The target was a MoaD/ThiS family protein from a Candidatus Bathyarchaeota archaeon.

Target sequence: MVITVKLYGSLERFAERKTIEINIENKIIELKTVLKKLIELINKKEFKNVLESPGSCVIFVNGIEISALNGLNTLVKDRSEITIIPIVHGG

Starting nanobody, numbered sequentially: QWQLVESGGGLVQAGGSLRLSCTASGFTVSDVLMGWYRQTAGNEREWVAFIDPGGETFYADSVKGRFTISRDNAKNTVYLQMNSLKPEDTAVYYCAARSAYYPGFSWGQGTPVTVSS

Predicted starting complex, target first:
């Protein structure tokens, strides 16, 4: 299956690209597994640190924020679009 | 405590423009992630645009280049300027606020926007 990940803000900058297509042989997997594969693919410490920091990002699956789904256990299937937006901590 | 009051929705012809406003009370709009969601009948709310505390803006692909989010800190208000409107933009638009310290969004009551062909 093909999953599209769209990155914004510091995540886009650290990954040096906005859109990533992830090819997976599974027909369905959990979001947390997709994020783990994404971190391995990008292979940048700064990217990993932002994505793994608690409360540091909002994540959408097909435009729907994951707290309205199953969080990191949300099932992702073929042609799903994942959007990740980092939150900047204010002063 | 936290209150969000939207205004500016209405009926507009395709190709037209609207400006939505969201005035916040109980917190400062520049301290949190502020943004707009929209909801069509029978669907979940989808994100439209965000502005973070640092002023960086983010847009859904469906609205990029047509919509502009902005913030007026003196008025504690966030705006969504919607240009080149399409019938597909018809939805109830919700202002939303999220702190990095607490999960979930605080929501306004929504302002309906109808774009006629």
């Amino acid at each position: 299956m093909v999953i599209t990940v769209k990155l914004y803000g510091s995540l886009e900058r650290f990954a040096e690209r906005k859109t990533i297509e992830i090819n997976i042989e599974n027909k369905i997997i959990e979001l947390k597994t997709v994020l783990k594969k994404l971190i391995e693919l990008i292979n940048k410490k700064e990217f990993k640190n932002v994505l793994e920091s608690p409360g540091s990002c909002v994540i959408f699956v097909n435009g729907i924020e994951i707290s309205a789904l199953n969080g990191l256990n949300t099932l992702v299937k073929d042609r799903s679009e994942i959007t990740i937006i980092p939150i900047v901590h204010g002063g | 405590q936290w209150q969000l009051v939207e205004s500016g929705g209405g009926l507009v012809q395709a190709g037209g423009s609207l400006r939505l406003s969201c005035t916040a009370s109980g917190f400062t709009v520049s301290d949190v992630l502020m943004g707009w969601y929209r909801q069509t009948a029978g669907n979940e709310r989808e994100w439209v645009a965000f502005i973070d505390p640092g002023g960086e803006t983010f847009y859904a692909d469906s609205v990029k280049g047509r919509f502009t989010i902005s913030r007026d800190n003196a008025k504690n208000t966030v705006y969504l300027q919607m240009n080149s409107l399409k019938p597909e933009d018809t939805a109830v638009y919700y202002c939303a606020a999220r702190s990095a310290y607490y999960p979930g969004f605080s929501w306004g009551q929504g302002t309906p926007v109808t774009v006629s062909s």

All structures and changes in binding described here were computed from predicted interfaces, not measured.

## Design 1: positions 33 and 53

The starting nanobody served as the template for L33->V in CDR1 and P53->F in CDR2. L33 had rested against target V58, and P53 against target V88. The design ranked worse. It could not be placed reliably on the target, so contacts offered no explanation.

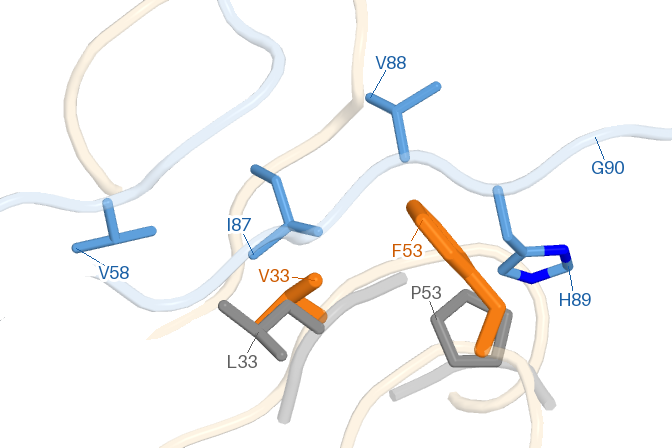
P53->F and L33->V near target V58, I87, V88 and H89, with old side chains gray, new ones orange and target residues blue. Only one of the repeated predictions is pictured each time, with dashes for its possible hydrogen bonds; the description keeps to bonds found in a majority of the models.

## Design 2: positions 54 and 98

G54->Y enlarged a CDR2 residue that grazed target V88, while R98->L replaced a CDR3 arginine that lay on target V58 and formed a salt bridge with target E65. The result was expected to be a weaker binder. Its pose was uncertain, but leucine cannot pair with a carboxylate, which may have contributed.

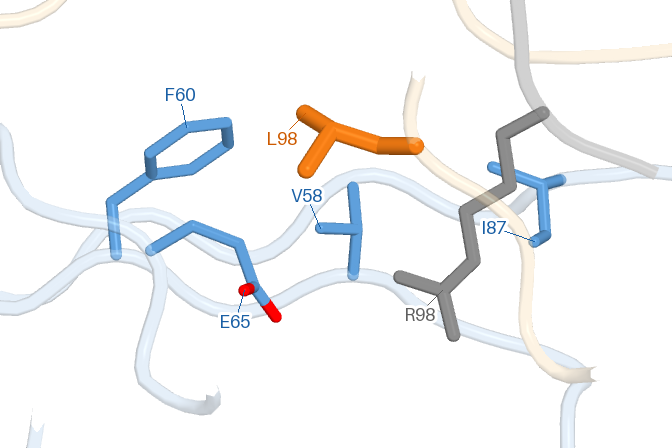
R98->L beside target V58, F60, E65 and I87.

## Design 3: positions 56 and 98

E56->F in CDR2 and R98->T replaced the salt-bridge partners of target R13 and E65, respectively. The mutations were predicted to destabilize the complex. No dependable pose emerged, though giving up two complementary charges was a plausible cause.

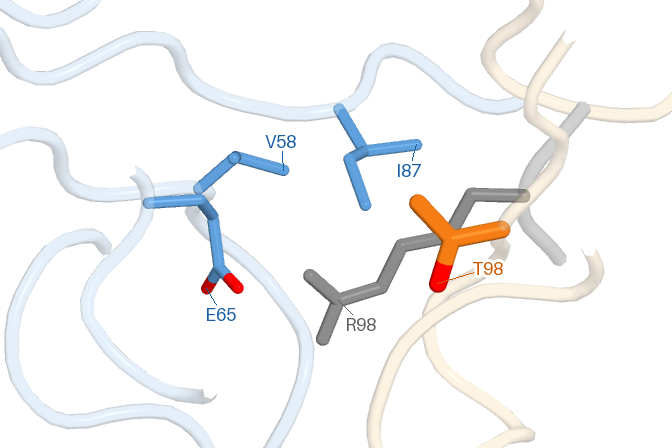
R98->T beside target V58, E65 and I87.

## Design 4: positions 33 and 101

L33->I moved the branch point of the side chain on target V58, and Y101->G removed a CDR3 ring that brushed target H89. This design ranked below the template. Without a trustworthy pose, the reason remained open.

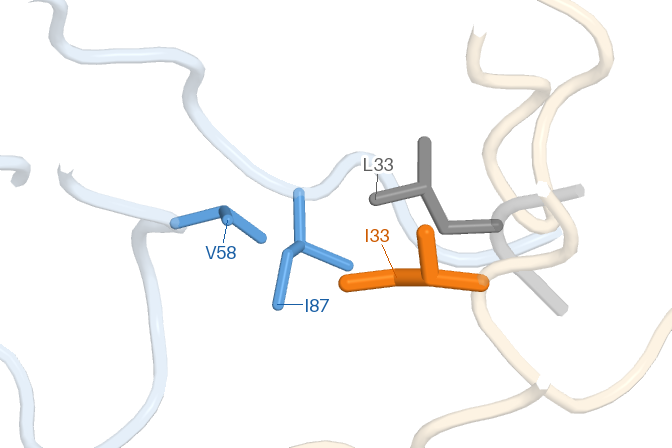
L33->I near target V58 and I87.

## Design 5: positions 56 and 58

In CDR2, E56->D shortened the partner of target R13, and F58->I replaced a ring lying against target Y8, G9 and I85. A weaker binder was expected. The new contacts were unresolved; aspartate's shorter reach or the loss of the flat ring could each have mattered.

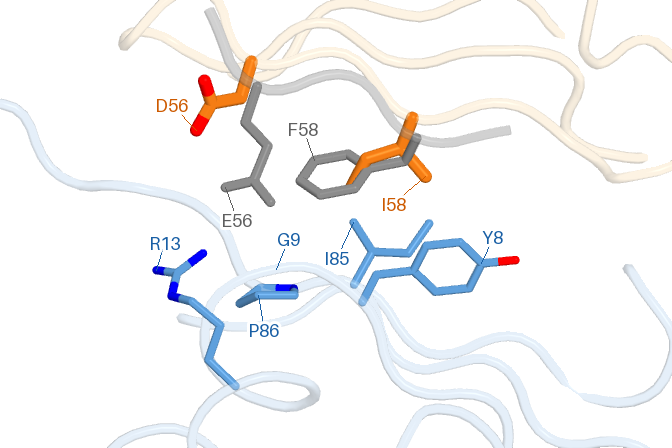
F58->I and E56->D with target Y8, G9, R13 and I85.

## Design 6: positions 52 and 101

D52->W in CDR2 was combined with Y101->W. The aspartate had leaned on target V88, and the tyrosine had only skimmed target H89. The design ranked far better and became the template.

W52 covered target Y8, G9, I85 and P86 and hydrogen-bonded to the P86 backbone, whereas W101 found no lasting partner. The binder shifted, parting its L33, P53 and E56 from target V58, V88 and R13, respectively. The broad indole at 52 may have outweighed those losses in this pose, although neither mutation was tested alone.

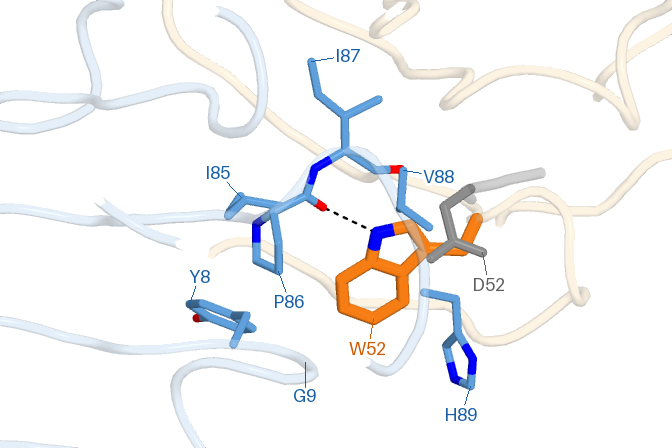
D52->W among target Y8, G9, I85, P86 and V88.

## Design 7: positions 58 and 101

F58->Y added a hydroxyl to the ring on target Y8 and I85, and W101->Y restored tyrosine at a position with no steady contact. The pair was predicted to destabilize the complex greatly. The pose was unreliable, but a polar group may have been unwelcome on the largely nonpolar patch under F58.

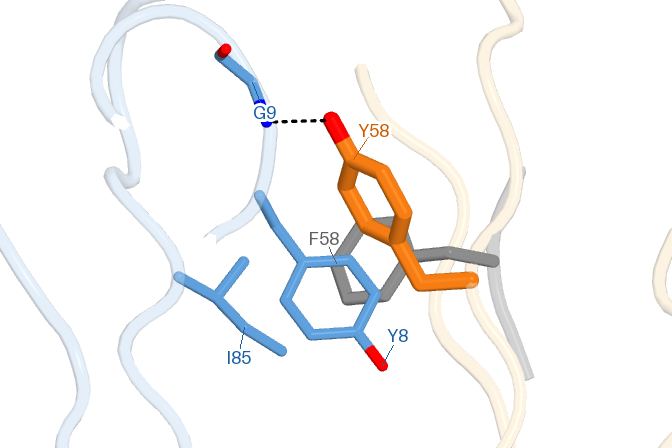
F58->Y beside target Y8, G9 and I85.

## Design 8: positions 56 and 59

E56->D shortened a residue now lacking a regular partner, and Y59->V replaced a CDR2 ring that only grazed target Y8. The design was expected to be a much weaker binder. It had no credible pose, and the sparse old contacts did not explain so large a drop.

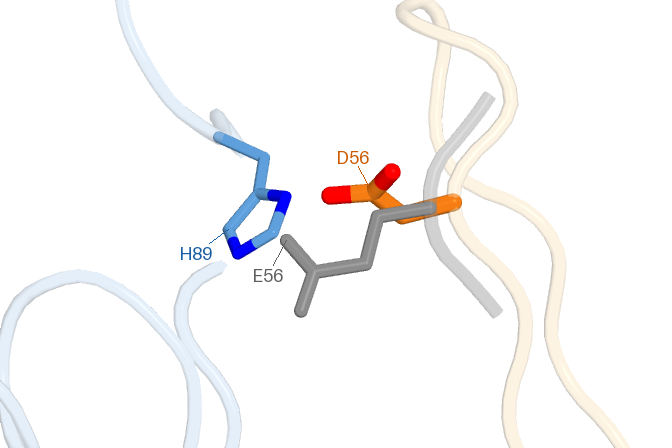
E56->D near target H89.

## Design 9: positions 50 and 58

F50->Y and F58->V altered two CDR2 rings, the first on target F60 and I85, the second on target Y8 and I85. The design ranked worse.

Y50 kept both partners, but V58 reached only target Y8. Binder R98 gained a hydrogen bond to the target G55 backbone, while binder Y37, W47 and W52 lost their respective contacts with target E65, T83 and Y8. Valine was probably too small to span the patch, though the hydroxyl at 50 could have shared the blame.

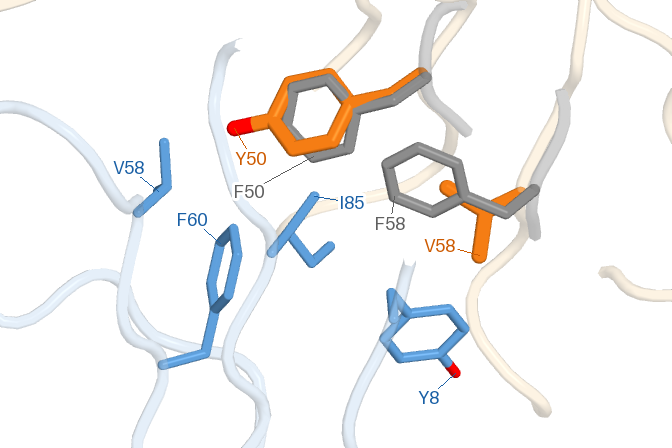
F50->Y and F58->V with target Y8, V58, F60 and I85.

## Design 10: positions 58 and 98

F58->Y, over target Y8 and I85, was paired with R98->Y. The arginine had lain along target V58 and I87 and bridged to target E65. A large destabilization of the complex was predicted. No pose could be trusted, leaving the added hydroxyl at 58 and the missing charge at 98 as possible causes.

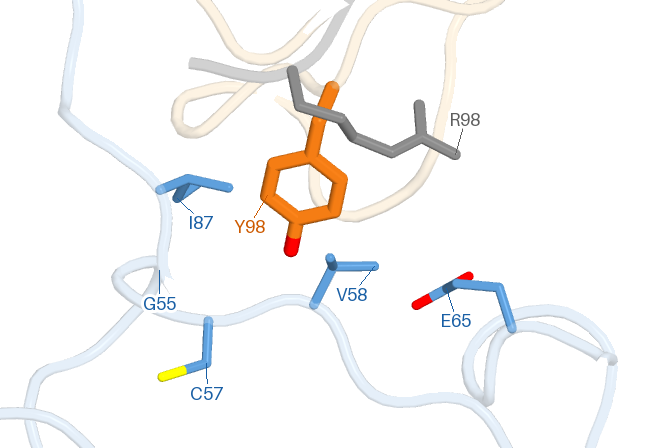
R98->Y near target G55, V58, E65 and I87.

## Design 11: positions 52 and 100

W52->S removed the indole from target Y8, G9, I85 and P86, and A100->Q lengthened a CDR3 residue that lightly touched target G55 and I87. This was expected to be a weaker binder. Q100 reached target V88, but S52 held no contact, and binder Y37 lost its hydrogen bond to target E65. The glutamine apparently could not make up for the uncovered surface.

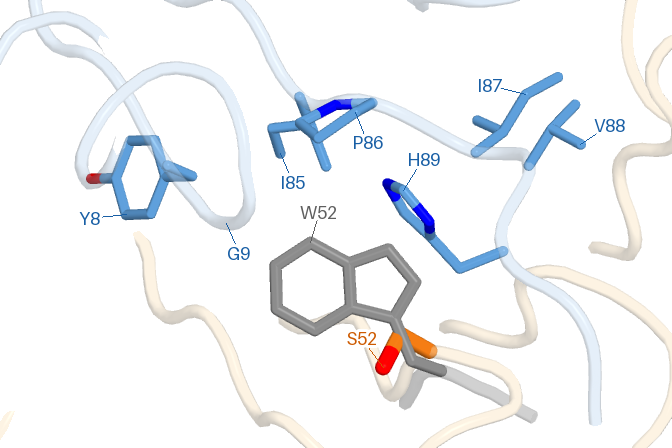
W52->S with target Y8, G9, I85 and P86.

## Design 12: positions 53 and 59

P53->L and Y59->A changed residues in glancing contact with target I87 and Y8, respectively. The design ranked about level with the template, which was retained. L53 still only brushed target I87, and A59 had no steady partner, suggesting that neither original side chain contributed much in this pose.

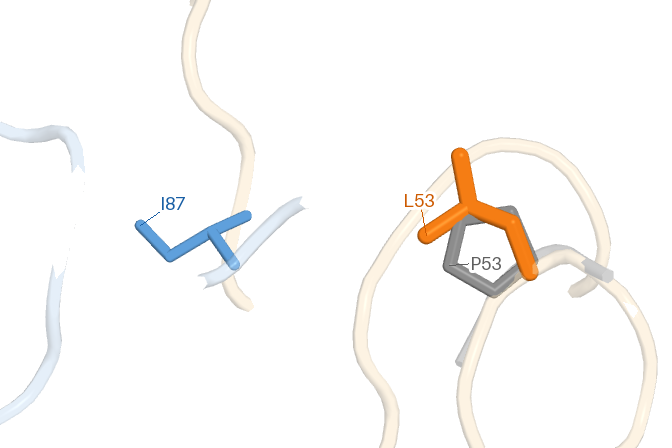
P53->L beside target I87.

## Design 13: positions 58 and 99

F58->M put a flexible chain in place of the ring on target Y8 and I85, and S99->N enlarged a CDR3 residue at the edge of target I87. The design ranked far worse. Its placement was uncertain; the result fit a preference for phenylalanine at 58, without excluding an effect of N99.

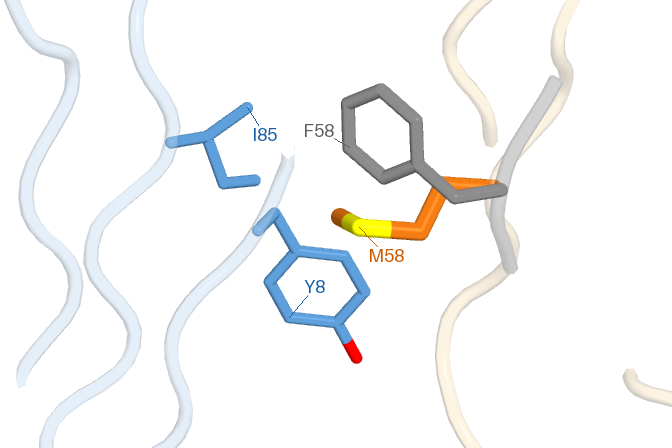
F58->M beside target Y8 and I85.

## Design 14: positions 101 and 105

W101->Y and F105->H changed two CDR3 residues, neither in steady contact with the target. The design was expected to be a stronger binder, and both mutations were carried into the template. Neither new residue held a contact either, so the interface did not explain the gain. More polar rings may simply have suited this loop.

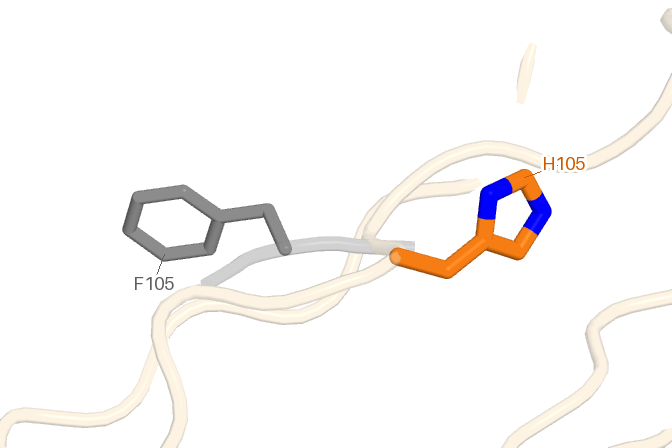
F105->H with the old binder laid onto the new pose and no target residue near enough to draw.

## Design 15: positions 98 and 100

R98->Y replaced the arginine that lay on target V58 and I87 and paired with target E65. A100->V enlarged a residue skirting target G55, I87 and V88. Together they were predicted to destabilize the complex.

Y98 kept the packing and hydrogen-bonded to target E65, and V100 settled on target I87 and V88. With the packing preserved, a likely reading was that a neutral hydrogen bond substituted poorly for the salt bridge, although V100 may also have cost something.

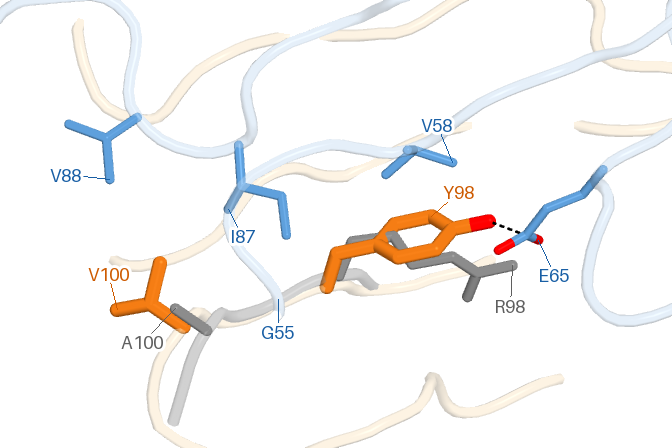
R98->Y and A100->V with target V58, E65, I87 and V88.

## Design 16: positions 52 and 100

W52->D restored aspartate where the indole had covered target Y8, G9, I85, P86 and H89 and bonded to the P86 backbone. A100->K introduced a long, charged side chain where alanine had grazed target G55, I87 and V88. The design ranked far better and became the template.

D52 lay against target H89 and hydrogen-bonded to it, and K100 hydrogen-bonded to target S53. Binder W47 regained target Y8 and I85, and binder E56 recovered its salt bridge with target R13. Removing the bulky indole may have let these contacts return while the new polar bonds steadied both loops, but the two mutations' shares could not be separated.

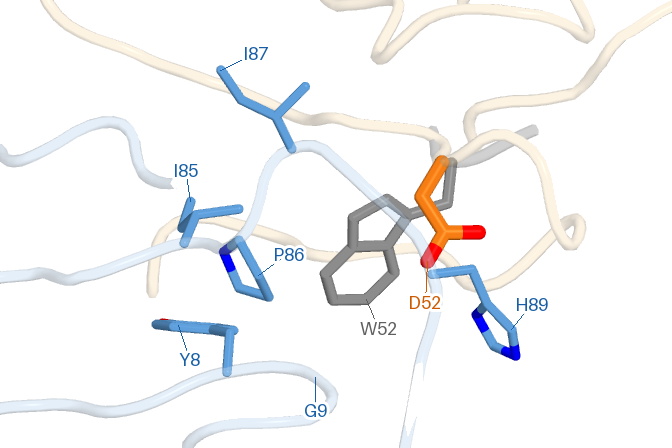
W52->D among target Y8, G9, I85, P86 and H89.

## What the predictions favored

Design 16 was the best overall and ranked far better than the start.

Final sequence: QWQLVESGGGLVQAGGSLRLSCTASGFTVSDVLMGWYRQTAGNEREWVAFIDPGGETFYADSVKGRFTISRDNAKNTVYLQMNSLKPEDTAVYYCAARSKYYPGHSWGQGTPVTVSS

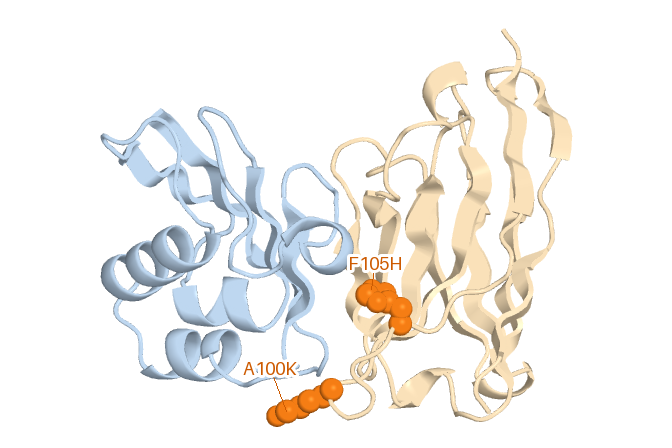
The whole final complex, with the target pale blue, the binder pale orange and side chains that differ from the start as orange spheres.

Because positions 52 and 101 had reverted, only A100->K and F105->H separated this design from the start, so the net predicted gain belonged to that pair. In the final pose, H105 touched and hydrogen-bonded to target E65.

The predictions favored an aromatic, nonpolar center over target Y8, F60, I85 and I87, supplied by binder L33, Y37, W47, F50 and F58. Framework Y37 also hydrogen-bonded to target E65, and the W47 backbone to that of target G63, though neither binder residue was varied. Around this center lay complementary charges: binder R98 with target E65, binder E56 with target R13, and the untested binder D61 with target K6. The best combination added hydrogen-bonding side chains at the rim, namely D52, K100 and H105. Tryptophan at 52 was compatible with a shifted pose, and positions 53 and 59 tolerated leucine and alanine.

Every design that replaced binder F58, R98 or E56 ranked worse, as did those with a beta-branched residue at 33 or 59, although each carried a second mutation. The predictions therefore favored keeping phenylalanine at 58, arginine at 98 and glutamate at 56, and avoiding an aliphatic or hydroxyl-bearing residue at 58, a neutral one at 98, or a shorter or uncharged one at 56.